We start with a 73-residue helical minibinder and its target, a PAS domain-containing protein from Rhodospirillales.

The target: MIGEQPKGGIYNIDGDHPCEREHLLIDLAYDSSRFKDILSLWTSLRTENALPTKSDFSPHAFNRSALPYLILIDVEHDPLRFRYRLTGTMAESIQNANLTGHYVDDQEPIKLRDLLQTDLEELVRSKTPQHVRLTFTNIAGYPRRLQILRLPLSKNDQESPGEVDHILVVVQFESGE

The starting binder: MTMSEKREELYEIYDLMTAGTATDEQRERFKELALEILADYLSEDQLEEYRRAFADDDYDEGEIEVLVRFFED

Backbone model:
């Protein structure tokens, strides 16, 4: 049988090639209902300058079709570290690995690790959403692009109000260009 | 059975399912555990959507595992 296994066509980053990250405007070209829906939910859950908590976010479960594209990151403080709590199956395809339980600062390839760590540290400092495009070469040699929306969530804890303790990440794969 | 024990059993069966070694009984147990765990978090309409998906075998076990992990404390 000549069946091509779906490779996702957009995954398996090649660590031997550079990857590039571009900052995008939050509202830039939200053609993806996934980004729009999740950002709208996050925005609706804020009160004044308070960030949503993971618990606030949970009762308003996502569209089923969004779940494969989610990543949830635990934020540890003192020292600041980022650990993958869950990665959706499509999000896992970027690195062809289940990263659950692993830390960003131990991740390969180093170029990607450094970009991710820098952006996540900035997210924690700014407490504002991030929208980025990541451009990379997959292991088959094709250029691929994905967009990443990152949303800070705070601890529901009187001792550290407003401190980021989770980051909700959603990915959207682009066709080549 | 505690919620933690239900989650542990669900994750164990998930691993068997991804390895292709889960029995039919284990696949049915996975659905049962998923609904019991998610009942604390989802509306009745959302739960009914999953019940229908399970009855039709129109679901992705990875979708379920992500959702259960999202709501884990």
């Amino acid at each position: 049988m000549i069946g091509e296994q779906p490779k996702g066509g957009i995954y398996n980053i090649d660590g031997d090639h550079p990857c590039e990250r571009e900052h995008l405007l939050i509202d830039l070209a939200y053609d993806s209902s996934r980004f729009k829906d999740i950002l709208s939910l996050w925005t609706s859950l804020r009160t004044e300058n308070a960030l949503p908590t993971k618990s606030d976010f949970s009762p308003h479960a996502f569209n089923r079709s969004a779940l494969p594209y989610l990543i949830l990151i635990d934020v540890e403080h003192d020292p600041l570290r980022f650990r993958y709590r869950l990665t959706g199956t499509m999000a896992e395809s970027i690195q062809n690995a289940n990263l659950t339980g692993h830390y960003v600062d131990d991740q390969e390839p180093i170029k990607l690790r450094d970009l991710l760590q820098t952006d996540l540290e900035e997210l924690v400092r700014s407490k504002t959403p991030q929208h980025v495009r990541l451009t990379f070469t997959n292991i088959a040699g094709y250029p691929r692009r994905l967009q990443i929306l990152r949303l800070p969530l705070s601890k529901n804890d009187q001792e550290s109000p407003g401190e980021v303790d989770h980051i909700l990440v959603v990915v959207q794969f682009e066709s080549g260009e | 059975m505690t919620m933690s024990e239900k989650r542990e059993e669900l994750y164990e069966i998930y691993d068997l399912m991804t390895a292709g070694t889960a029995t039919d009984e284990q696949r049915e147990r996975f659905k049962e555990l998923a609904l019991e765990i998610l009942a604390d978090y989802l509306s009745e309409d959302q739960l009914e959507e999953y019940r229908r998906a399970f009855a039709d075998d129109d679901y992705d076990e990875g979708e379920i595992e992500v959702l259960v992990r999202f709501f884990e404390d």

Every structure and outcome here is a computed prediction, with no laboratory measurement behind it.

The binder sits mainly on its fourth helix. Its F70 lies among target F57, F62, L72 and L86, while its V66 and R69 also rest on target L86. Nearby, binder E49 and E63 form salt bridges with target R64, and the binder's tail hydrogen-bonds to target K54 and R85. Each candidate is built on the best design so far, the incumbent.

## Candidate 1

We try Y59->M and F70->S. Loop residue Y59 only grazes target R64, while F70 fills that hydrophobic patch. Benchmarked against the incumbent, the variant ranks far lower for predicted binding. No reliable pose emerges. Serine probably leaves the patch uncovered, though the edits are not separated.

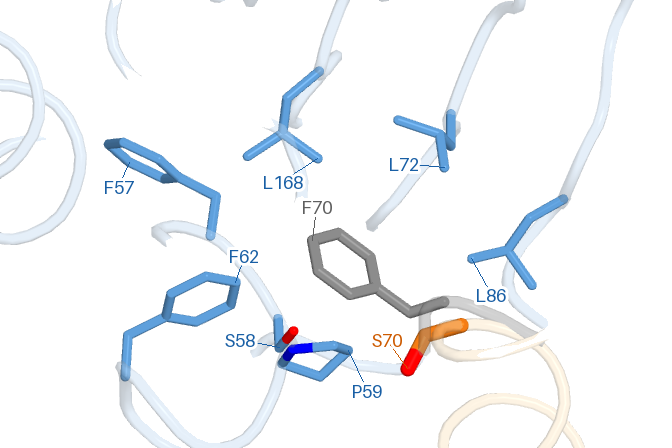
F70->S beside target F57, F62, L72 and L86, with the old side chain gray, the new one orange and target residues blue. In every panel, a dashed line is a polar contact in that particular model; the text follows the consensus of the predictions, so the two can differ.

## Candidate 2

Next come R69->H and D73->Y. R69 leans on target L86, and terminal D73 makes a backbone hydrogen bond to target R85. Predicted affinity worsens, and the binder's placement becomes uncertain. Histidine may lack arginine's reach, or losing an acid near R85 may matter.

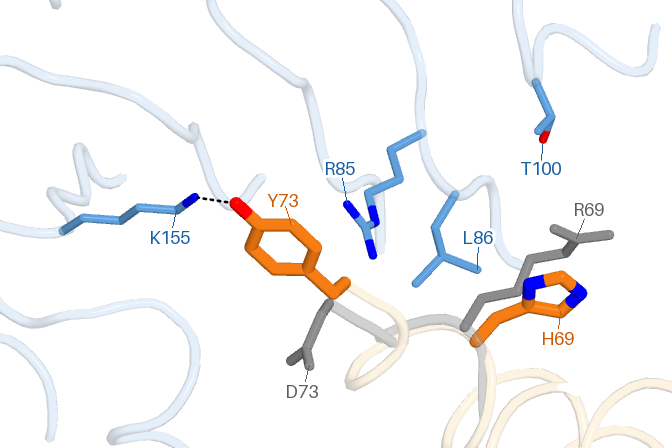
R69->H and D73->Y near target R85, L86 and T100.

## Candidate 3

Now take E63->R and R69->D, both on helix 4. E63 touches target L67 and pairs with target R64; R69 meets target L86. Here's what these edits do: they sharply lower predicted affinity. The model settles on no pose, plausibly because one arginine would now face another.

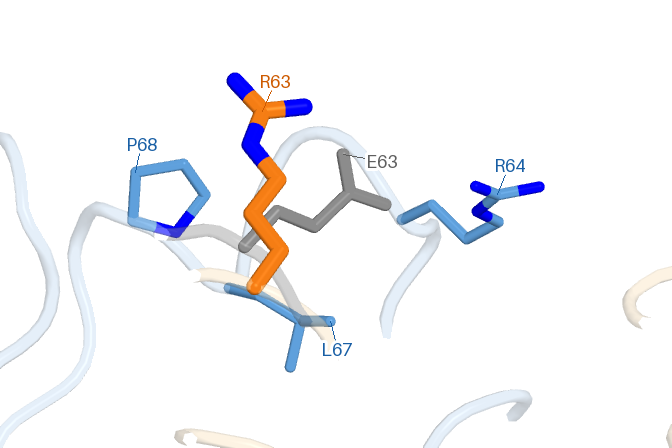
E63->R with target R64, L67 and P68.

## Candidate 4

Y50->H alters a helix 3 residue lying against target R64, and F70->S again replaces the ring in the hydrophobic patch. The computed outcome, compared with the incumbent, is a large loss. There is no dependable pose. Serine 70 has now fared badly with different partners, making it the likelier cause.

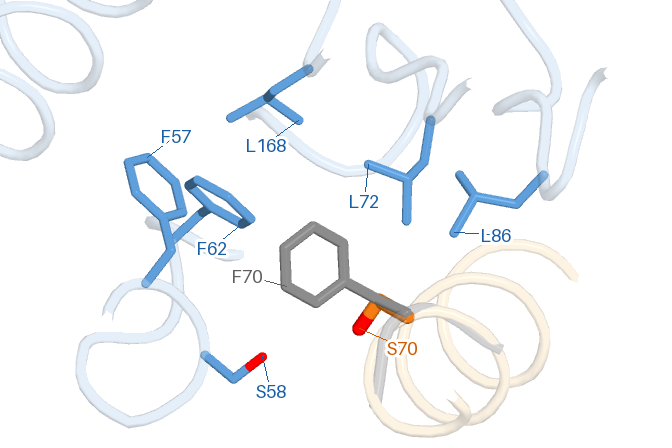
F70->S, laid onto the earlier design's pose, among target F57, F62, L72 and L86.

## Candidate 5

E49->R and E63->H replace both acids that pair with target R64. The expected effect is that binding gets weaker. No convincing arrangement appears, which suggests that this arginine needs a negative partner.

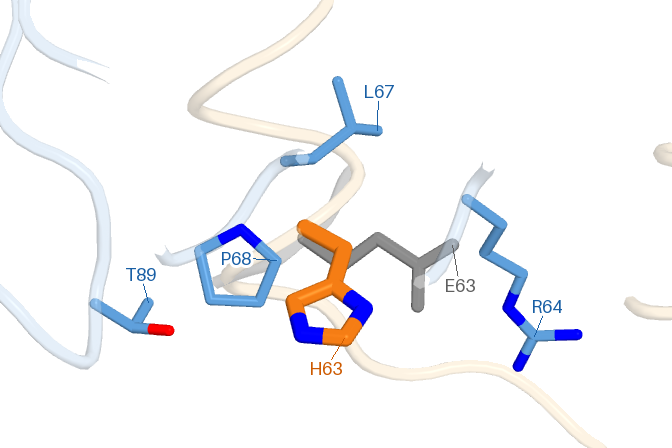
E63->H near target R64, L67 and T89.

## Candidate 6

Consider Y50->L and V66->T, at residues touching target R64 and L86 respectively. They leave a weaker binder in the prediction, with its position unresolved. Threonine resembles valine in shape, but its hydroxyl may sit poorly against leucine.

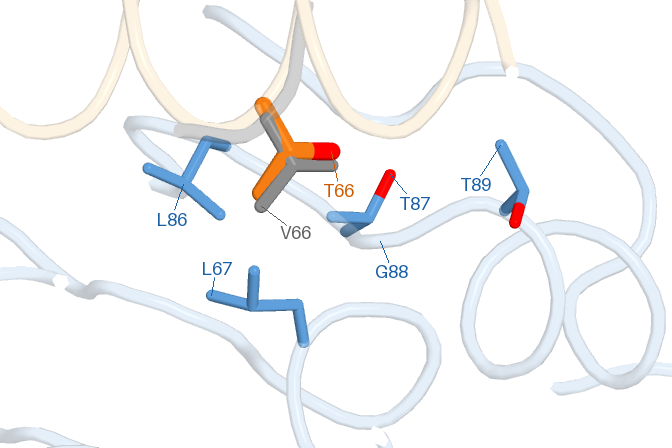
V66->T beside target L67, L86 and T87.

## Candidate 7

Here we have Y59->H, beside target R64, and F71->Y, where helix 4 rests on target S58. Against the incumbent, the variant ranks about equally for modelled binding. H59 makes no lasting contact, while Y71 hydrogen-bonds to target S58 and meets target P59. Binder L67 also reaches P59, but binder F70 loses target F62, so the changes may cancel. We keep the incumbent.

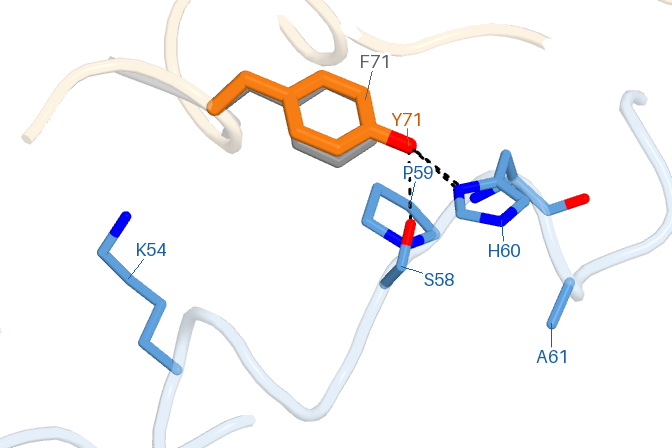
F71->Y near target K54, S58 and P59.

## Candidate 8

V66->L enlarges a residue on target L86, and F70->V shrinks its neighbor in the hydrophobic patch. Computed affinity falls, and no trustworthy pose remains. Hydrophobicity alone seems insufficient: valine probably cannot span the patch, although leucine 66 could also crowd it.

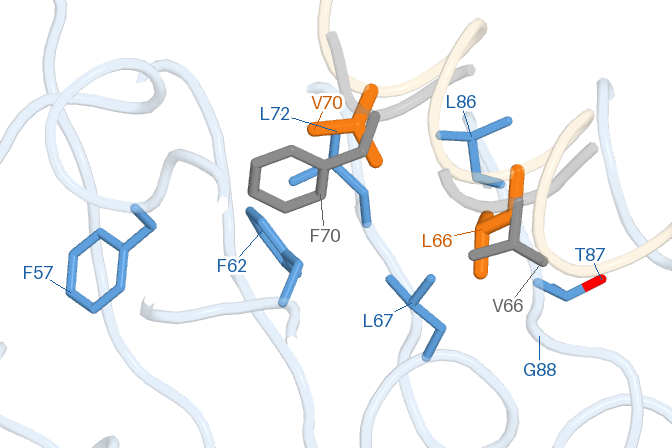
F70->V and V66->L among target F57, F62, L72 and L86.

## Candidate 9

R7->Y sits in helix 1, with no regular target contact, and Y59->W changes the loop residue skimming target R64. Here's what the pair does: it raises predicted affinity. Y7 remains out of contact and W59 still only skims R64, so the contacts offer no explanation. Both edits enter the new incumbent.

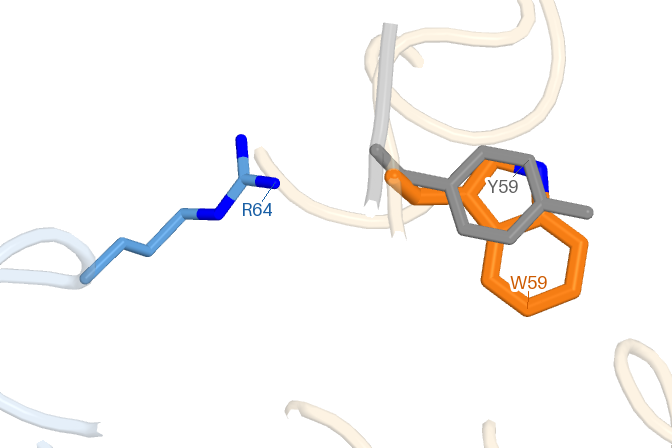
Y59->W next to target R64.

## Candidate 10

We try Q46->S and L67->V. Q46, in helix 3, brushes target P59, H60 and A61; binder L67 packs against the target's own L67. The predicted outcome is a large loss. S46 settles on target H60, but V67 only grazes target P59 and L67, and binder E49 leaves target R64. Valine may be too short here.

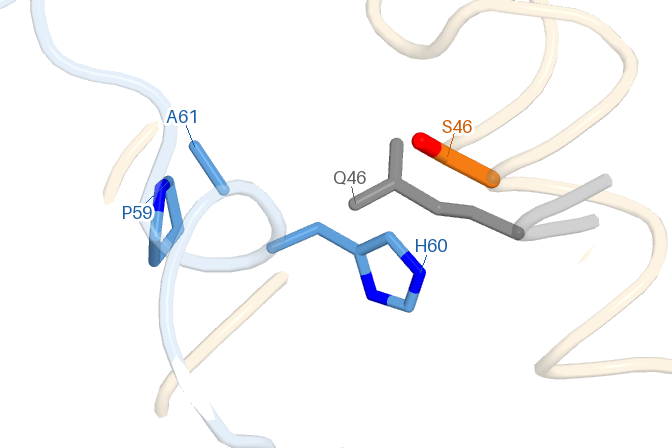
Q46->S beside target P59, H60 and A61.

## Candidate 11

E49->S and E63->I return to target R64, which E49 touches and E63 holds in a salt bridge. Binding is expected to get much weaker. S49 loses contact, I63 hardly reaches target R64 or L67, and binder Y50 slips off R64. Lost charge pairing is again a plausible cause.

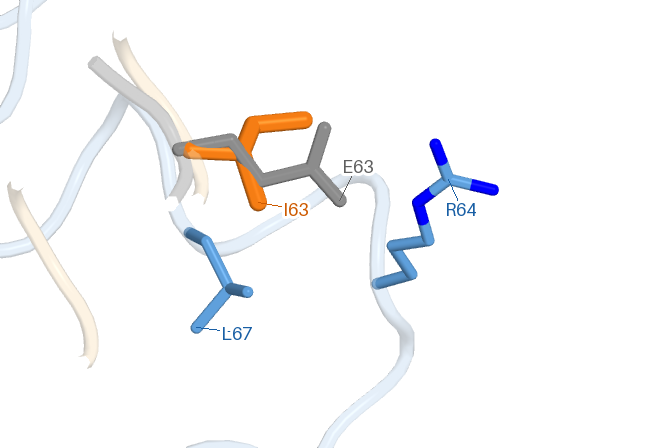
E63->I with target R64 and L67.

## Candidate 12

Y50->F removes a hydroxyl from the ring on target R64, and F71->H replaces a residue now just brushing target K54. They leave a roughly equal binder by prediction. F50 still lies on R64, and H71 lightly touches target K54, F57, P59 and R85. Both sites apparently accept another ring. Neither edit is kept.

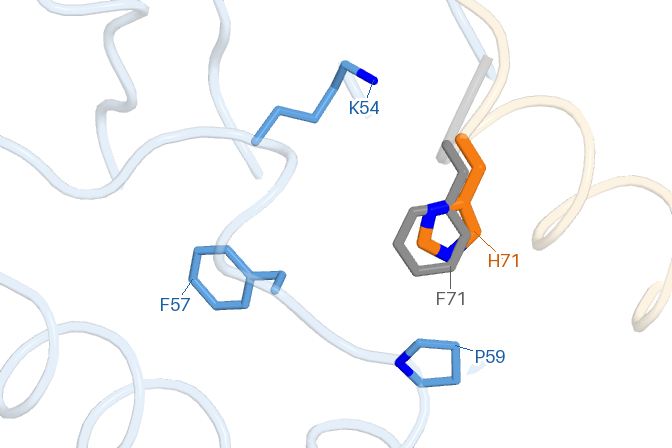
F71->H near target K54, F57 and P59.

## Candidate 13

E63->Q and D73->N turn acids into amides. E63 contacts target L67 and pairs with target R64; D73 now grazes target K54 and R85. The variant ranks below the incumbent for predicted binding. N73 keeps those light contacts, while Q63 only hydrogen-bonds to R64. Binder D58 gains a salt bridge there as binder E49 withdraws. Charge at 63 seems to matter beyond shape.

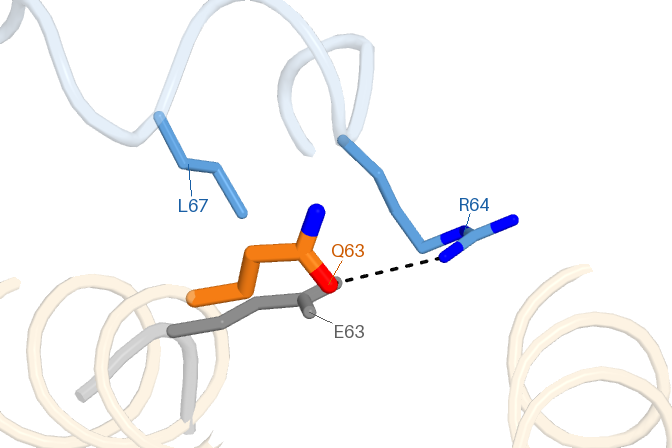
E63->Q facing target R64 and L67.

## Candidate 14

Now come Q46->H, at the fringe of target P59, H60 and A61, and D58->Y, at a loop residue making a backbone hydrogen bond to target R64. Modelled affinity worsens. H46 rests on H60, but Y58 scarcely meets R64, and binder E49 loses it. Disturbing the acids around that arginine may be the cost.

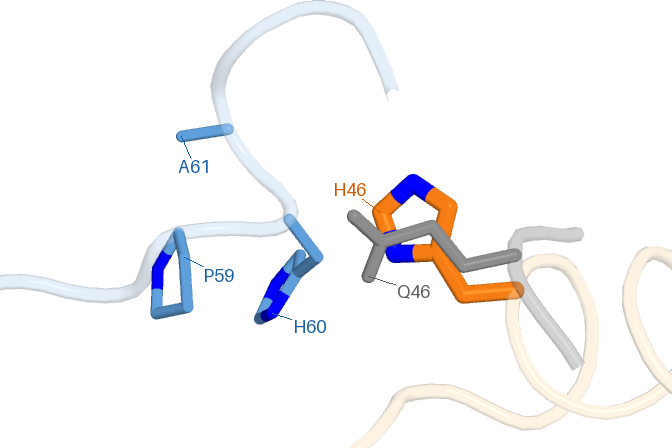
Q46->H beside target P59, H60 and A61.

## Candidate 15

F70->Y adds a hydroxyl to the ring in the hydrophobic patch, and D73->E lengthens the acid near target K54 and R85. Together they keep predicted affinity about unchanged. Y70 retains most of the packing, trades target F57 for S58 and adds a hydrogen bond to K54's backbone; E73 grazes R85. Binder E72 loses its bond to K54, perhaps offsetting this. A large ring seems sufficient, and the incumbent stays.

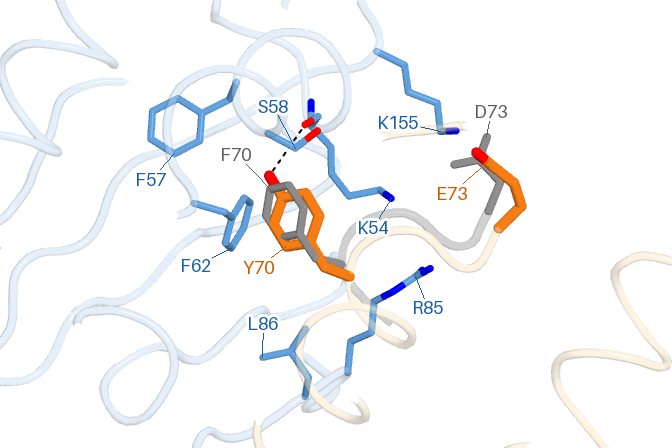
F70->Y and D73->E among target K54, F57, F62, R85 and L86.

## Candidate 16

Y41->L changes a helix 2 residue brushing target S58. R69->I changes one that rests on target L86 and makes a backbone hydrogen bond to target R85. The computed outcome is a loss. L41 grazes target P59, and I69 packs against R85 and L86 without that bond. New contacts from binder L42, E49 and D60 evidently do not compensate; arginine may simply fit this edge better.

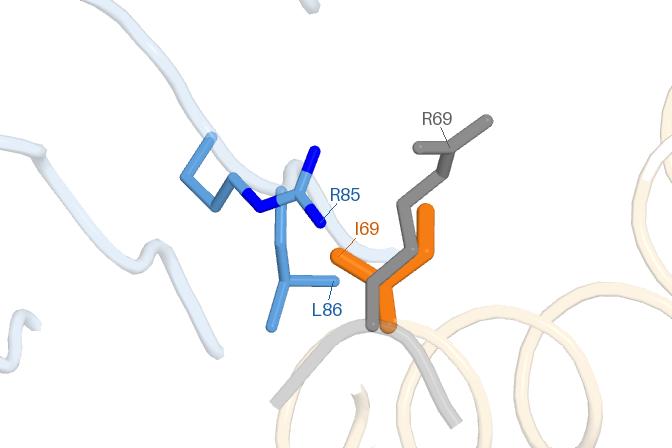
R69->I against target R85 and L86.

## Candidate 17

Take F54->M in helix 3 and E65->D in helix 4, neither in sustained contact with the target. The expected effect is stronger binding. The new residues also stay clear, but binder Y41 and L42 now pack on target P59. Binder Y50 hydrogen-bonds to P59's backbone, while it and E49 stop packing on target R64. The binder may be reseating itself. Both edits carry forward.

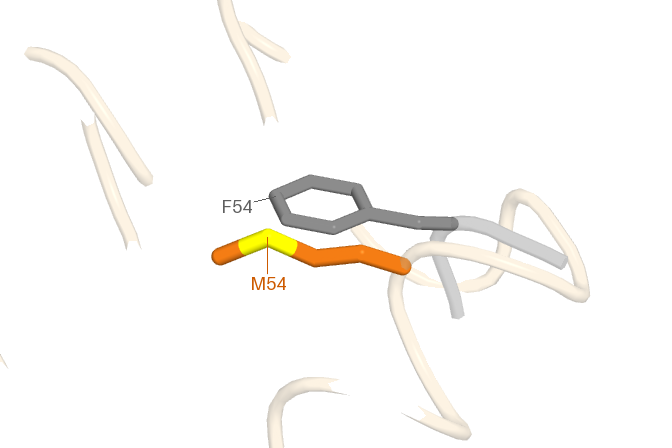
F54->M, with no target residue close enough to draw.

## Candidate 18

D40->P, late in helix 2, and E61->S, early in helix 4, replace acids that have no consistent target contact. They leave a much stronger binder in the prediction. Neither new residue engages the target, yet binder D58 gains a salt bridge to target R64, and binder R69 reaches target T100. Binder Y50 loses its hydrogen bond, and binder W59 gives up packing it had acquired on target R64 and L67. The benefit is probably indirect, perhaps through local backbone shape. Both edits are kept.

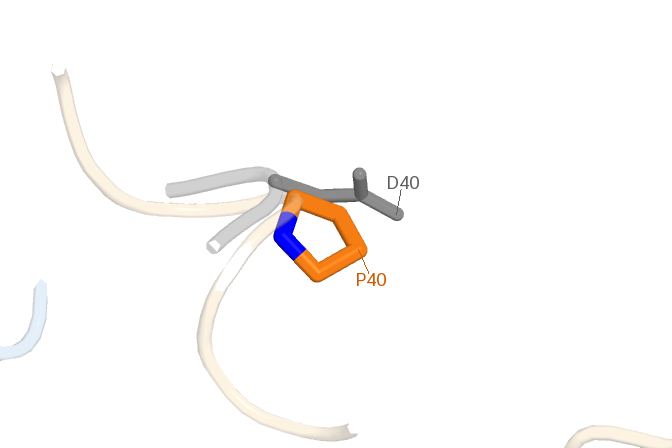
D40->P, with no target residue near enough to show.

## The final design

The best design overall carries R7->Y, D40->P, F54->M, Y59->W, E61->S and E65->D. Its predicted binding is far better than the start's, and its interface is modelled with confidence.

Its sequence: MTMSEKYEELYEIYDLMTAGTATDEQRERFKELALEILAPYLSEDQLEEYRRAMADDDWDSGEIDVLVRFFED

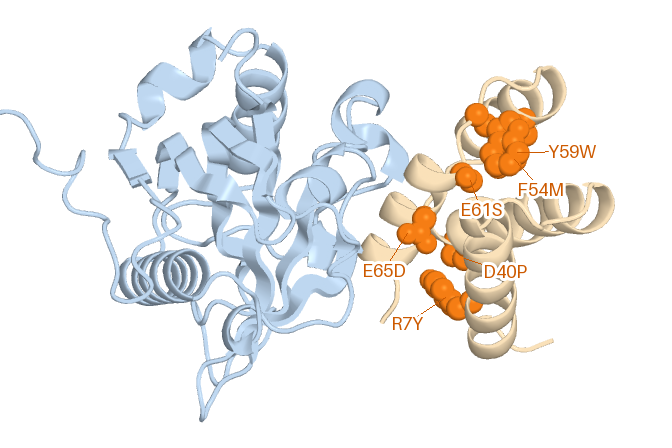
The final complex, with the target pale blue, the binder pale orange and side chains that differ from the start as orange spheres.

## What this target wants

Since edits always come in pairs, lessons about single positions remain inferences. The predictions favor a large aromatic at binder position 70, phenylalanine or tyrosine, covering the patch around target F62, L72 and L86. Beside it they favor valine at 66, leucine at 67 and arginine at 69. Target R64 appears to want acids, with glutamate at binder 63 and aspartate at 58. Binder Y41, L42, Q46 and F71 line the target's stretch from F57 to H60, and binder positions 50 and 71 tolerate other rings.

The predictions argue against small residues at 70, neutral or positive ones at 63, and shortening 67 or 69. With that core preserved, they favor exploring positions outside the main contacts, where every predicted gain here arises.